Editing a nanobody against a CoA-binding protein

The starting design is a 112-residue nanobody with no reliably predicted position on its target, a CoA-binding protein from Bacteriovoracaceae (the sequence may be just one domain). Every structure and binding effect described here comes from computation, not experiment.

Target: MKVVVFGYSENPERYSNMAANLLHDYKHEVVTINPRQEEELKKINTTFHTLTLYVNPQISDKYQDLLLSSKPKRVIFNPGTENPALEKKFEAQGAEVVIGCTLVMLRTQQFD

Starting nanobody: EVQLVESGGGLVQAGGSLRLSCVASGIDVSSHILAWYRQPPGNERDWVATIVESYAFYADSVKGRFTVSRDNAKNTLYLQMNSLEPEDTATYYCWDLQSDIWGQGTLVTVSS

Modelled complex:
């Protein structure tokens, strides 16, 4: 499926980098967005299934309108990214909200 | 060079407790995603618990009974198992996501 990794880092020690690589290894189409590079935000203007968040709540609040307007079918809040208000807004849109770890879900066959 | 060595398995009565240890070498447990899996006799290997930084995730069958933790000074992952049931009988393995290395396993037998 097509997956947006929001909060991507080029640093291979960061979980968002590992997640993007593992998603690709599991044959998913991956769109990576580093929100500190504002030109990358346009990449979310695509049809996709899953949004996986690797940003703290301050950043997800800053971009919440963008994230909500992307209308994902599923949103994964990885460790340290929990944002109860945004979680409820995605649920209100009908998205599946997962509080979990994308890497663990991939390795445990719970992602598909 | 990465090694994971489990210990602490044994025979325990239903309702009892047991703590498993997984001593790591060749990695720093503080910076890795580590997990416990178990393989019941004649069955597939099942996910039990994962630790990511300070966050822990559990399979539904063990929530509230099992606790995963680590001691960074000892480079060791733990699984505290309480309120054991015969269905918990399995060989328990620790696993490092980044290296994809498994330990040799430690057998836990829960008698009724």
């Amino acid at each position: 499926m097509k997956v947006v990794v929001f909060g991507y880092s080029e640093n291979p020690e960061r979980y968002s980098n590992m997640a993007a690589n593992l998603l690709h290894d599991y044959k998913h189409e991956v769109v990576t967005i580093n929100p500190r590079q504002e030109e990358e935000l346009k990449k979310i203007n695509t049809t996709f299934h899953t949004l996986t968040l690797y940003v703290n709540p301050q950043i997800s609040d800053k971009y919440q309108d963008l994230l909500l307007s992307s209308k994902p079918k599923r949103v994964i809040f990885n460790p340290g990214t929990e944002n109860p208000a945004l979680e409820k807004k995605f649920e209100a849109q009908g998205a599946e909200v997962v509080i979990g770890c994308t890497l663990v879900m991939l390795r445990t066959q719970q992602f598909d | 060079e990465v090694q994971l060595v489990e210990s602490g398995g044994g025979l325990v009565q239903a309702g009892g407790s047991l703590r498993l240890s997984c001593v790591a070498s060749g990695i720093d447990v503080s910076s890795h995603i580590l997990a416990w899996y178990r393989q019941p006799p004649g069955n597939e290997r099942d996910w039990v618990a994962t630790i990511v930084e300070s966050y822990a995730f559990y399979a539904d069958s063990v929530k509230g009974r099992f606790t995963v933790s680590r001691d960074n000074a000892k480079n060791t992952l733990y699984l505290q198992m309480n309120s054991l049931e015969p269905e918990d009988t399995a060989t328990y393995y620790c696993w490092d996501l980044q290296s994809d290395i498994w330990g040799q396993g430690t057998l836990v037998t829960v008698s009724s």

Residues are numbered sequentially along each chain, without an antibody numbering scheme. Edits are always in the nanobody, mostly in its three binding loops, CDR1, CDR2 and CDR3. Each design is built from and compared with the parent sequence, meaning the best one so far.

The first design is Ser31Tyr + Ile33Thr in CDR1, together with Tyr55Arg in CDR2. With the parent sequence unplaced, none of the old residues has a known partner. Predicted affinity decreases, and the edits are dropped. The variant has no dependable placement either, so contacts cannot explain the difference.

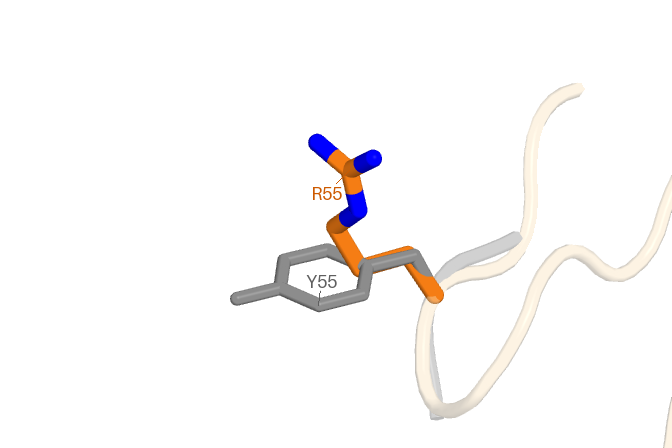
Tyr55Arg, with the old binder laid onto the new pose and no target residue near enough to draw; close-ups show old side chains in gray, new ones in orange and target residues in blue. These views use one predicted model apiece and draw its polar contacts as dashes; some don't hold up in repeat predictions, and the text doesn't count them.

Val52Trp + Leu97Phe puts aromatic rings in CDR2 and CDR3, again replacing residues with no established contacts. This design is predicted to bind worse and is set aside. Its position on the target remains uncertain, so neither ring can be judged individually.

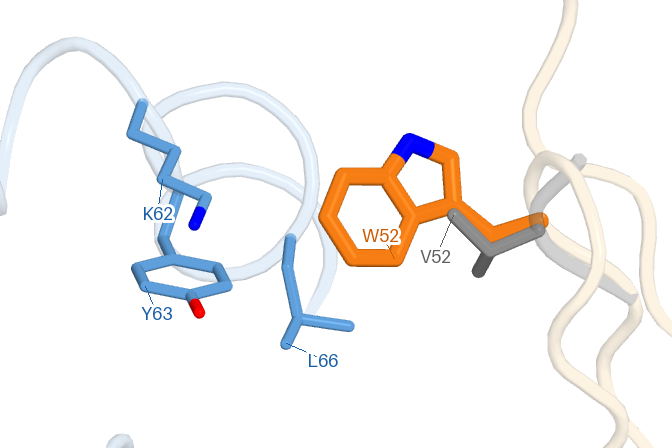
Val52Trp, with the old binder laid onto the new pose, near target Lys62, Tyr63 and Leu66.

Ile33Met + Leu97Tyr replaces two branched aliphatic residues, still without assignable partners. Predicted affinity rises sharply, and this becomes the parent sequence. The nanobody now has a defined pose, with Met33 against target Leu103 and Val104, and Tyr97 against target Met18 and Arg107, all helical residues. Flexible methionine can mould itself to a nonpolar patch, while a ring offers a broad face to the long side chains of methionine and arginine. Either edit, or both, may account for the gain.

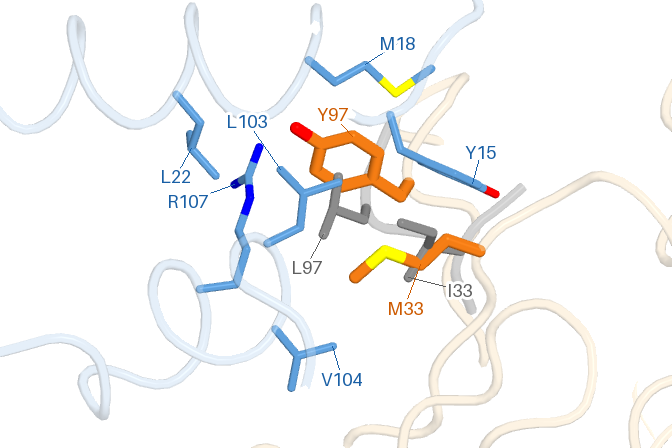
Leu97Tyr and Ile33Met among target Tyr15, Met18, Leu22, Leu103, Val104 and Arg107.

Thr50Asn changes a CDR2 residue that rests on target Val104. The modelled interface deteriorates severely, and Thr50 stays. The variant can no longer be placed with confidence. Threonine has a methyl group to offer the valine, whereas asparagine ends in a polar amide, probably a poor match for this nonpolar spot.

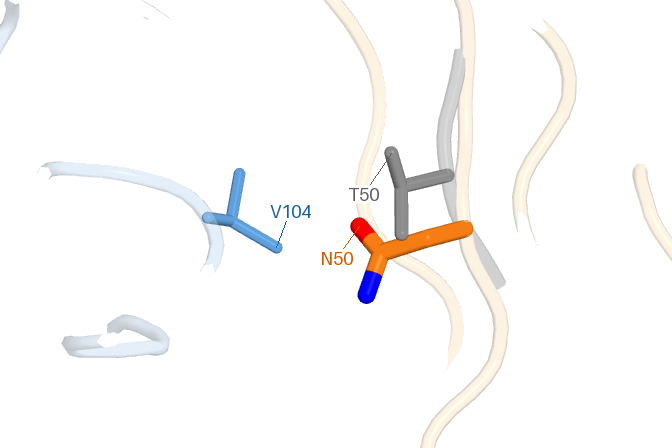
Thr50Asn beside target Val104.

In Phe57Leu + Tyr97Thr, the outgoing Phe57 covers target Gly100, Cys101 and Val104, and Tyr97 lies on target Met18 and Arg107. Predicted affinity falls steeply, so both rings are retained. No reliable pose remains. The smaller replacements plausibly leave two patches poorly covered, although their separate costs are unknown.

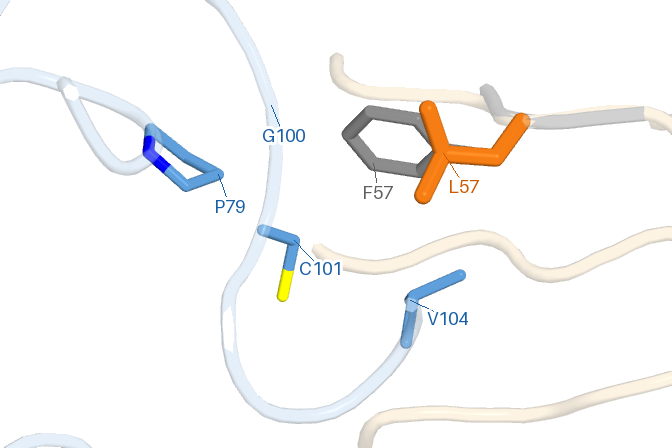
Phe57Leu, with the variant laid onto the earlier design's pose, by target Pro79, Gly100, Cys101 and Val104.

Next comes Glu53Met + Tyr97Phe. Glu53, in CDR2, only grazes target Tyr15, while Tyr97 has target Met18 and Arg107 as partners. The design is predicted to bind far better and takes over as the parent sequence. Met53 lies against target Tyr15 and Pro79, and Phe97 adds target Leu22 and Leu103 to the contacts tyrosine made. Removing a charge and a hydroxyl likely suits these nonpolar surroundings, since polar groups are costly to bury without hydrogen-bond partners. The credit cannot be divided between the edits.

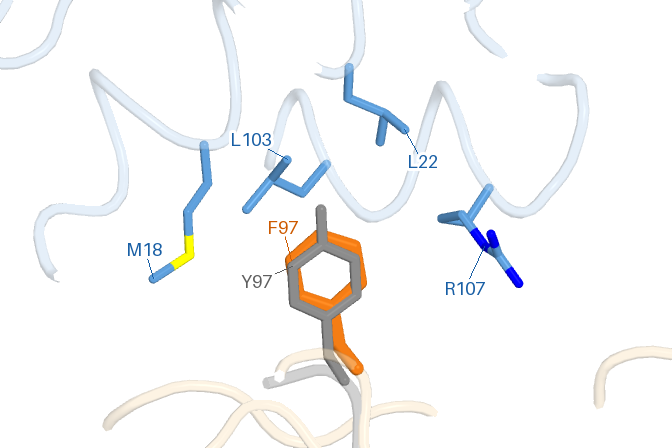
Tyr97Phe with target Met18, Leu22, Leu103 and Arg107.

Ser54Asp introduces a negative charge at a CDR2 position that has no lasting contact with the target. Predicted affinity increases, and the edit joins the parent sequence. Asp54 makes no consistent contact either. An effect on loop shape or longer-range electrostatics is possible, but the contacts offer no explanation.

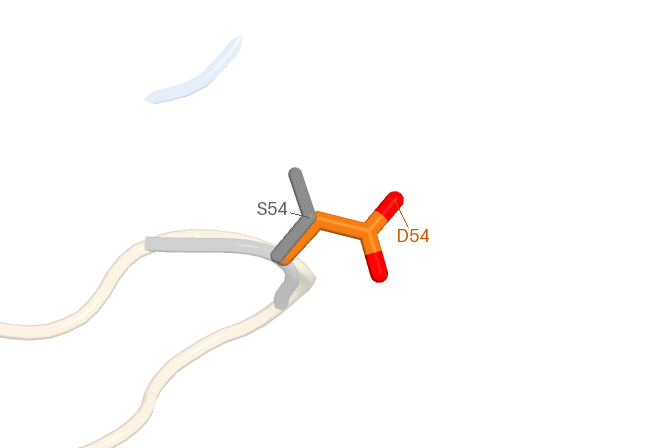
Ser54Asp, with no target residue close enough to be drawn.

Val52Ala shortens a side chain that leans on target Tyr15. The result is a large decrease in predicted affinity, and valine is kept. The pose becomes uncertain. Because this edit comes alone, it suggests that valine's two methyl groups matter, perhaps by filling space beside the tyrosine ring.

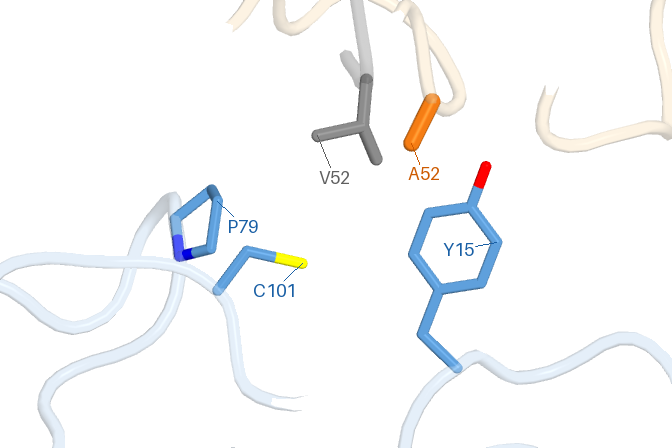
Val52Ala near target Tyr15, Pro79 and Cys101.

Val52Ile + Gln98Leu alters that same neighbor of target Tyr15, along with a CDR3 glutamine that hydrogen-bonds to Tyr15 and touches target Met18. The modelled interface deteriorates greatly, and neither edit is adopted. Ile52 still meets Tyr15 and Leu98 still meets Met18, but the hydrogen bond is gone, and the nanobody's Phe97 loses contact with Met18. Leucine's side chain cannot form that bond, and isoleucine's extra carbon may disturb the fit; either could contribute.

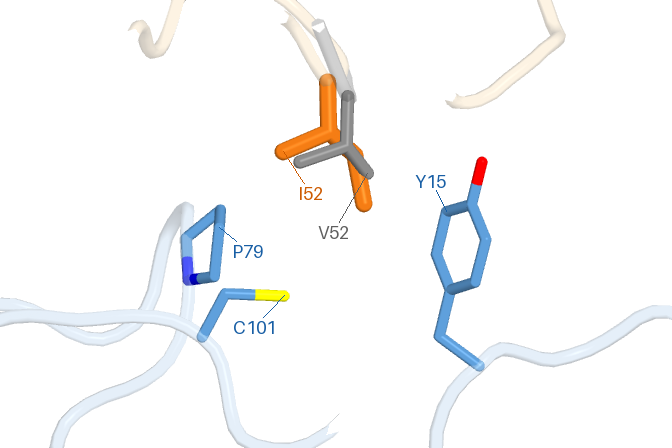
Val52Ile near target Tyr15, Pro79 and Cys101.

Val29Ile + Asp100Asn makes conservative changes in CDR1 and CDR3, at positions that do not steadily touch the target. Predicted affinity is essentially unchanged, and the parent sequence stands. The new residues also lack stable contacts, consistent with the small effect.

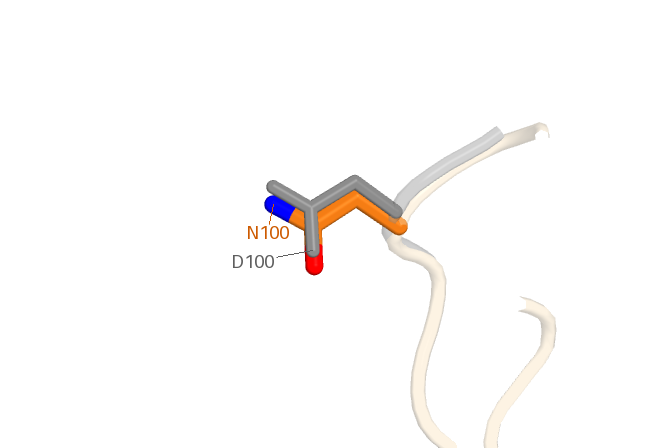
Asp100Asn in the nanobody, with no target residue within drawing range.

Met33Val + Trp95Tyr + Gln98Val edits three interface residues. Met33 sits on target Leu103 and Val104, and its backbone hydrogen-bonds to target Tyr15. Trp95 lies against target Arg107, while Gln98 bonds to Tyr15 and touches Met18. This combination is predicted to bind much worse and is discarded. It has no trustworthy pose. All three replacements are smaller, so lost packing is a reasonable guess, though no single edit can be blamed.

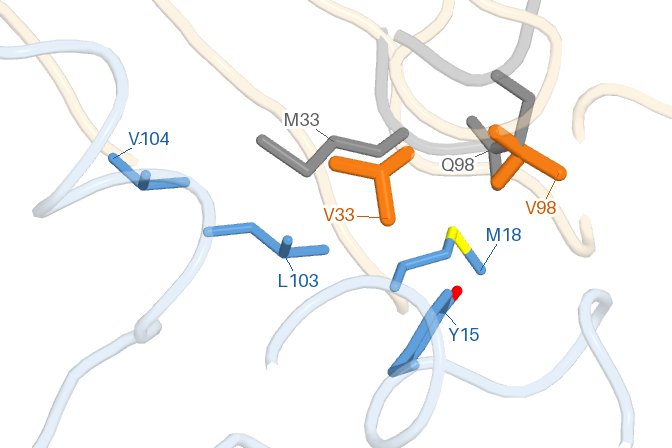
Met33Val and Gln98Val with target Tyr15, Met18, Leu103 and Val104.

Met33Gln changes only the methionine, with its backbone bond to target Tyr15 and its packing against target Leu103 and Val104. Predicted affinity falls a long way, and Met33 remains. The nanobody again loses its defined placement. Glutamine has similar length and flexibility and the same backbone, so the likely problem is a polar amide facing leucine and valine.

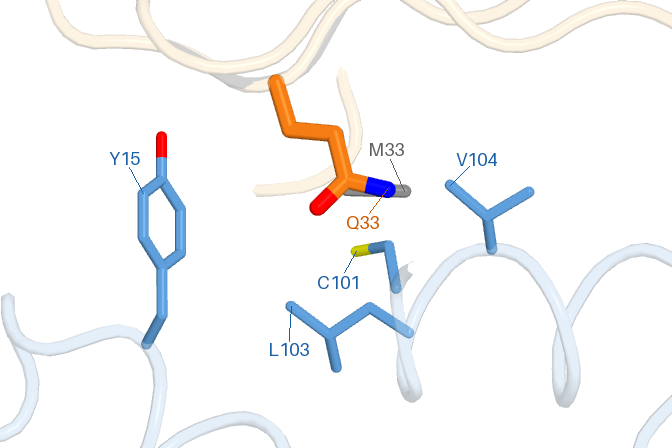
Met33Gln among target Tyr15, Cys101, Leu103 and Val104.

Val52Ile + Met53Gly changes adjacent CDR2 residues, which in the current parent sequence contact target Tyr15 and Pro79, respectively. Predicted affinity decreases markedly, and the pair is rejected. Ile52 keeps the Tyr15 contact, but Gly53 has no steady partner. Losing the side chain over Pro79 could explain this. However, both designs containing Ile52 fare badly, so isoleucine may share the responsibility.

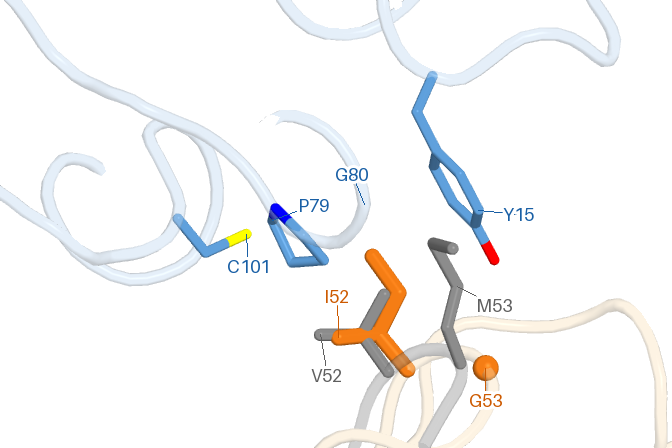
Val52Ile and Met53Gly beside target Tyr15, Pro79, Gly80 and Cys101.

In Ser31Leu + Val52Pro + Phe57Asn, the old Ser31 makes a backbone hydrogen bond to target Tyr15, Val52 rests on that same tyrosine, and Phe57 covers target Gly100, Cys101 and Val104. The modelled interface deteriorates heavily, leaving the parent sequence in place. No convincing pose emerges. Proline may distort CDR2, and asparagine cannot supply a broad nonpolar face, but these effects are not separated from each other or from that of Leu31.

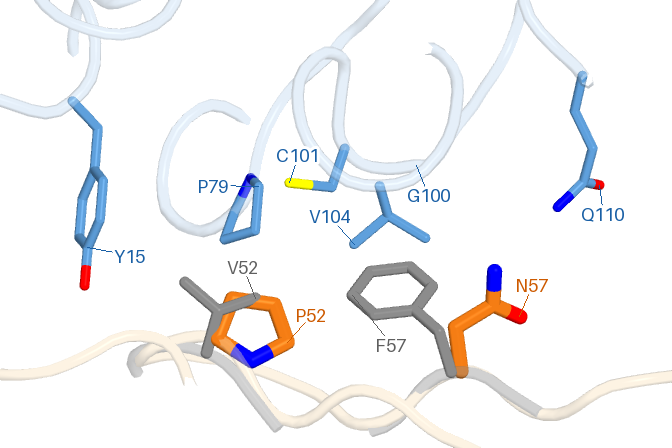
Phe57Asn and Val52Pro, with the variant laid onto the earlier design's pose, near target Tyr15, Pro79, Gly100, Cys101 and Val104.

Asp28Thr + Val29Ile replaces two CDR1 residues without persistent target contacts. Predicted affinity holds about level, and the edits are not carried forward. Neither newcomer engages the target, so this stretch appears tolerant of modest changes.

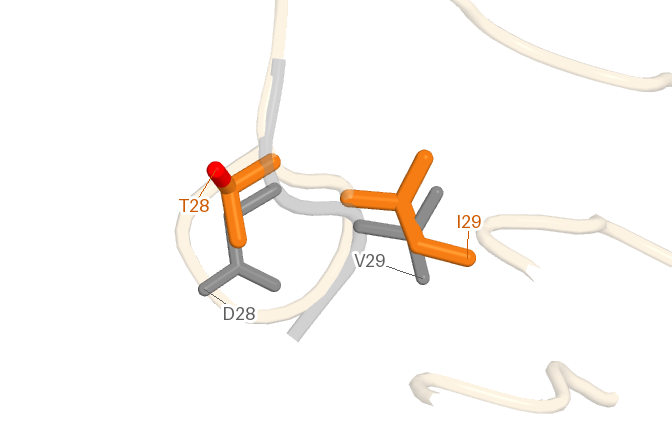
Asp28Thr and Val29Ile, with no target residue near enough to show.

Met33Leu + Phe97Val keeps both positions hydrophobic. Met33 contacts target Tyr15, Leu103 and Val104, and Phe97 spans target Met18, Leu22, Leu103 and Arg107. The design is predicted to bind far worse and is abandoned. Its placement is no longer reliable. Hydrophobicity alone seems insufficient: valine lacks the ring's reach, and branched leucine may not fit where methionine does.

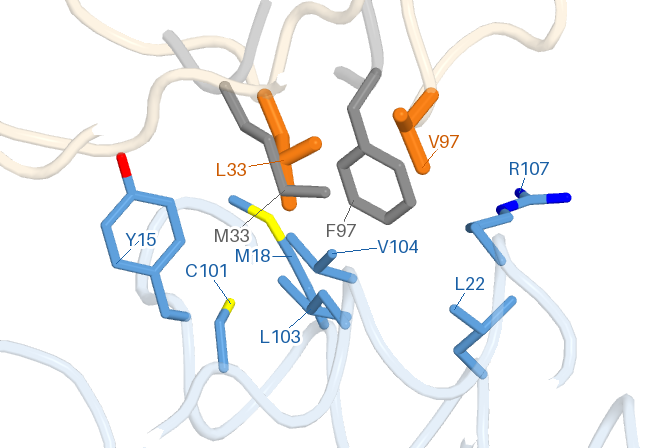
Phe97Val and Met33Leu among target Tyr15, Met18, Leu22, Leu103, Val104 and Arg107.

Ser30Glu + Ala56Gly + Asp100Asn changes one residue in each loop, none in steady contact with the target. Predicted affinity rises, and all three edits are kept. The new residues make no stable contacts themselves, but the nanobody's Val52 gains target Cys101, while Gln98 loses its hydrogen bond to target Tyr15. The loops may have settled slightly differently, though the contacts do not identify a cause. Evidently that hydrogen bond is not indispensable in the model.

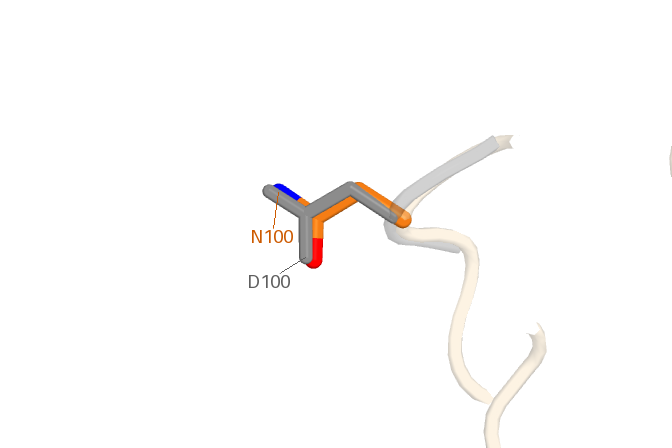
Asp100Asn in the nanobody, with no target residue close enough to appear.

This last design is the best overall. It differs from the start by Ser30Glu + Ile33Met + Glu53Met + Ser54Asp + Ala56Gly + Leu97Phe + Asp100Asn, has a confidently modelled interface, and is predicted to bind far better.

Final nanobody: EVQLVESGGGLVQAGGSLRLSCVASGIDVESHMLAWYRQPPGNERDWVATIVMDYGFYADSVKGRFTVSRDNAKNTLYLQMNSLEPEDTATYYCWDFQSNIWGQGTLVTVSS

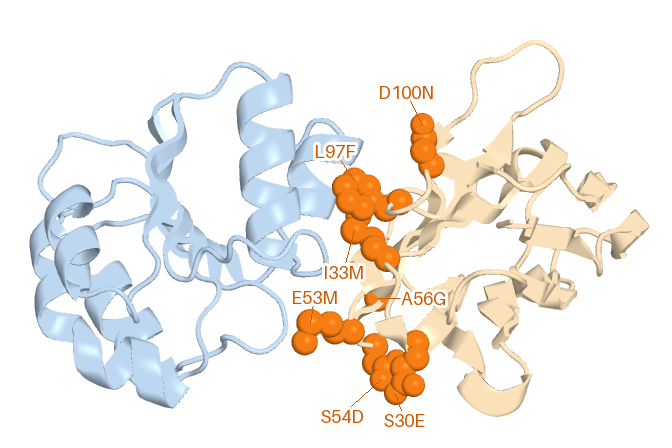
The whole final complex, with the target pale blue, the binder pale orange and side chains that differ from the start as orange spheres.

Against this target, the predictions favor closely fitted, mostly nonpolar side chains. On the target's helices, they favor the nanobody's Met33 against Leu103 and Val104, its Thr50 against Val104, and its aromatic Phe97 across Met18, Leu22, Leu103 and Arg107. Toward the target's loops, they favor compact Val52 by Tyr15 and Cys101, long Met53 over Tyr15 and Pro79, and the Phe57 ring over Pro79, Gly100, Cys101 and Val104. Single edits support nanobody positions 33, 50 and 52; the other preferences rest on combinations.

The remaining contacts are present in the model without having been tested alone. Framework Trp47 meets target Val104 and Thr108, Trp95 meets target Arg107, and Gln98 meets target Met18. The backbones of Ser31 and Met33 hydrogen-bond to target Tyr15. Tyr55 lies on target Pro79 and Glu82, and hydrogen-bonds to Glu82 and the backbone of Gly80.

The predictions argue against polar amides at nanobody positions 33 and 50, against shrinking the side chains at 52, 53, 57 and 97, and against assuming that similar hydrophobic residues are interchangeable. They leave more freedom outside the contact surface, where Asp54 and the combination of Glu30, Gly56 and Asn100 are favored for reasons the contacts leave unexplained.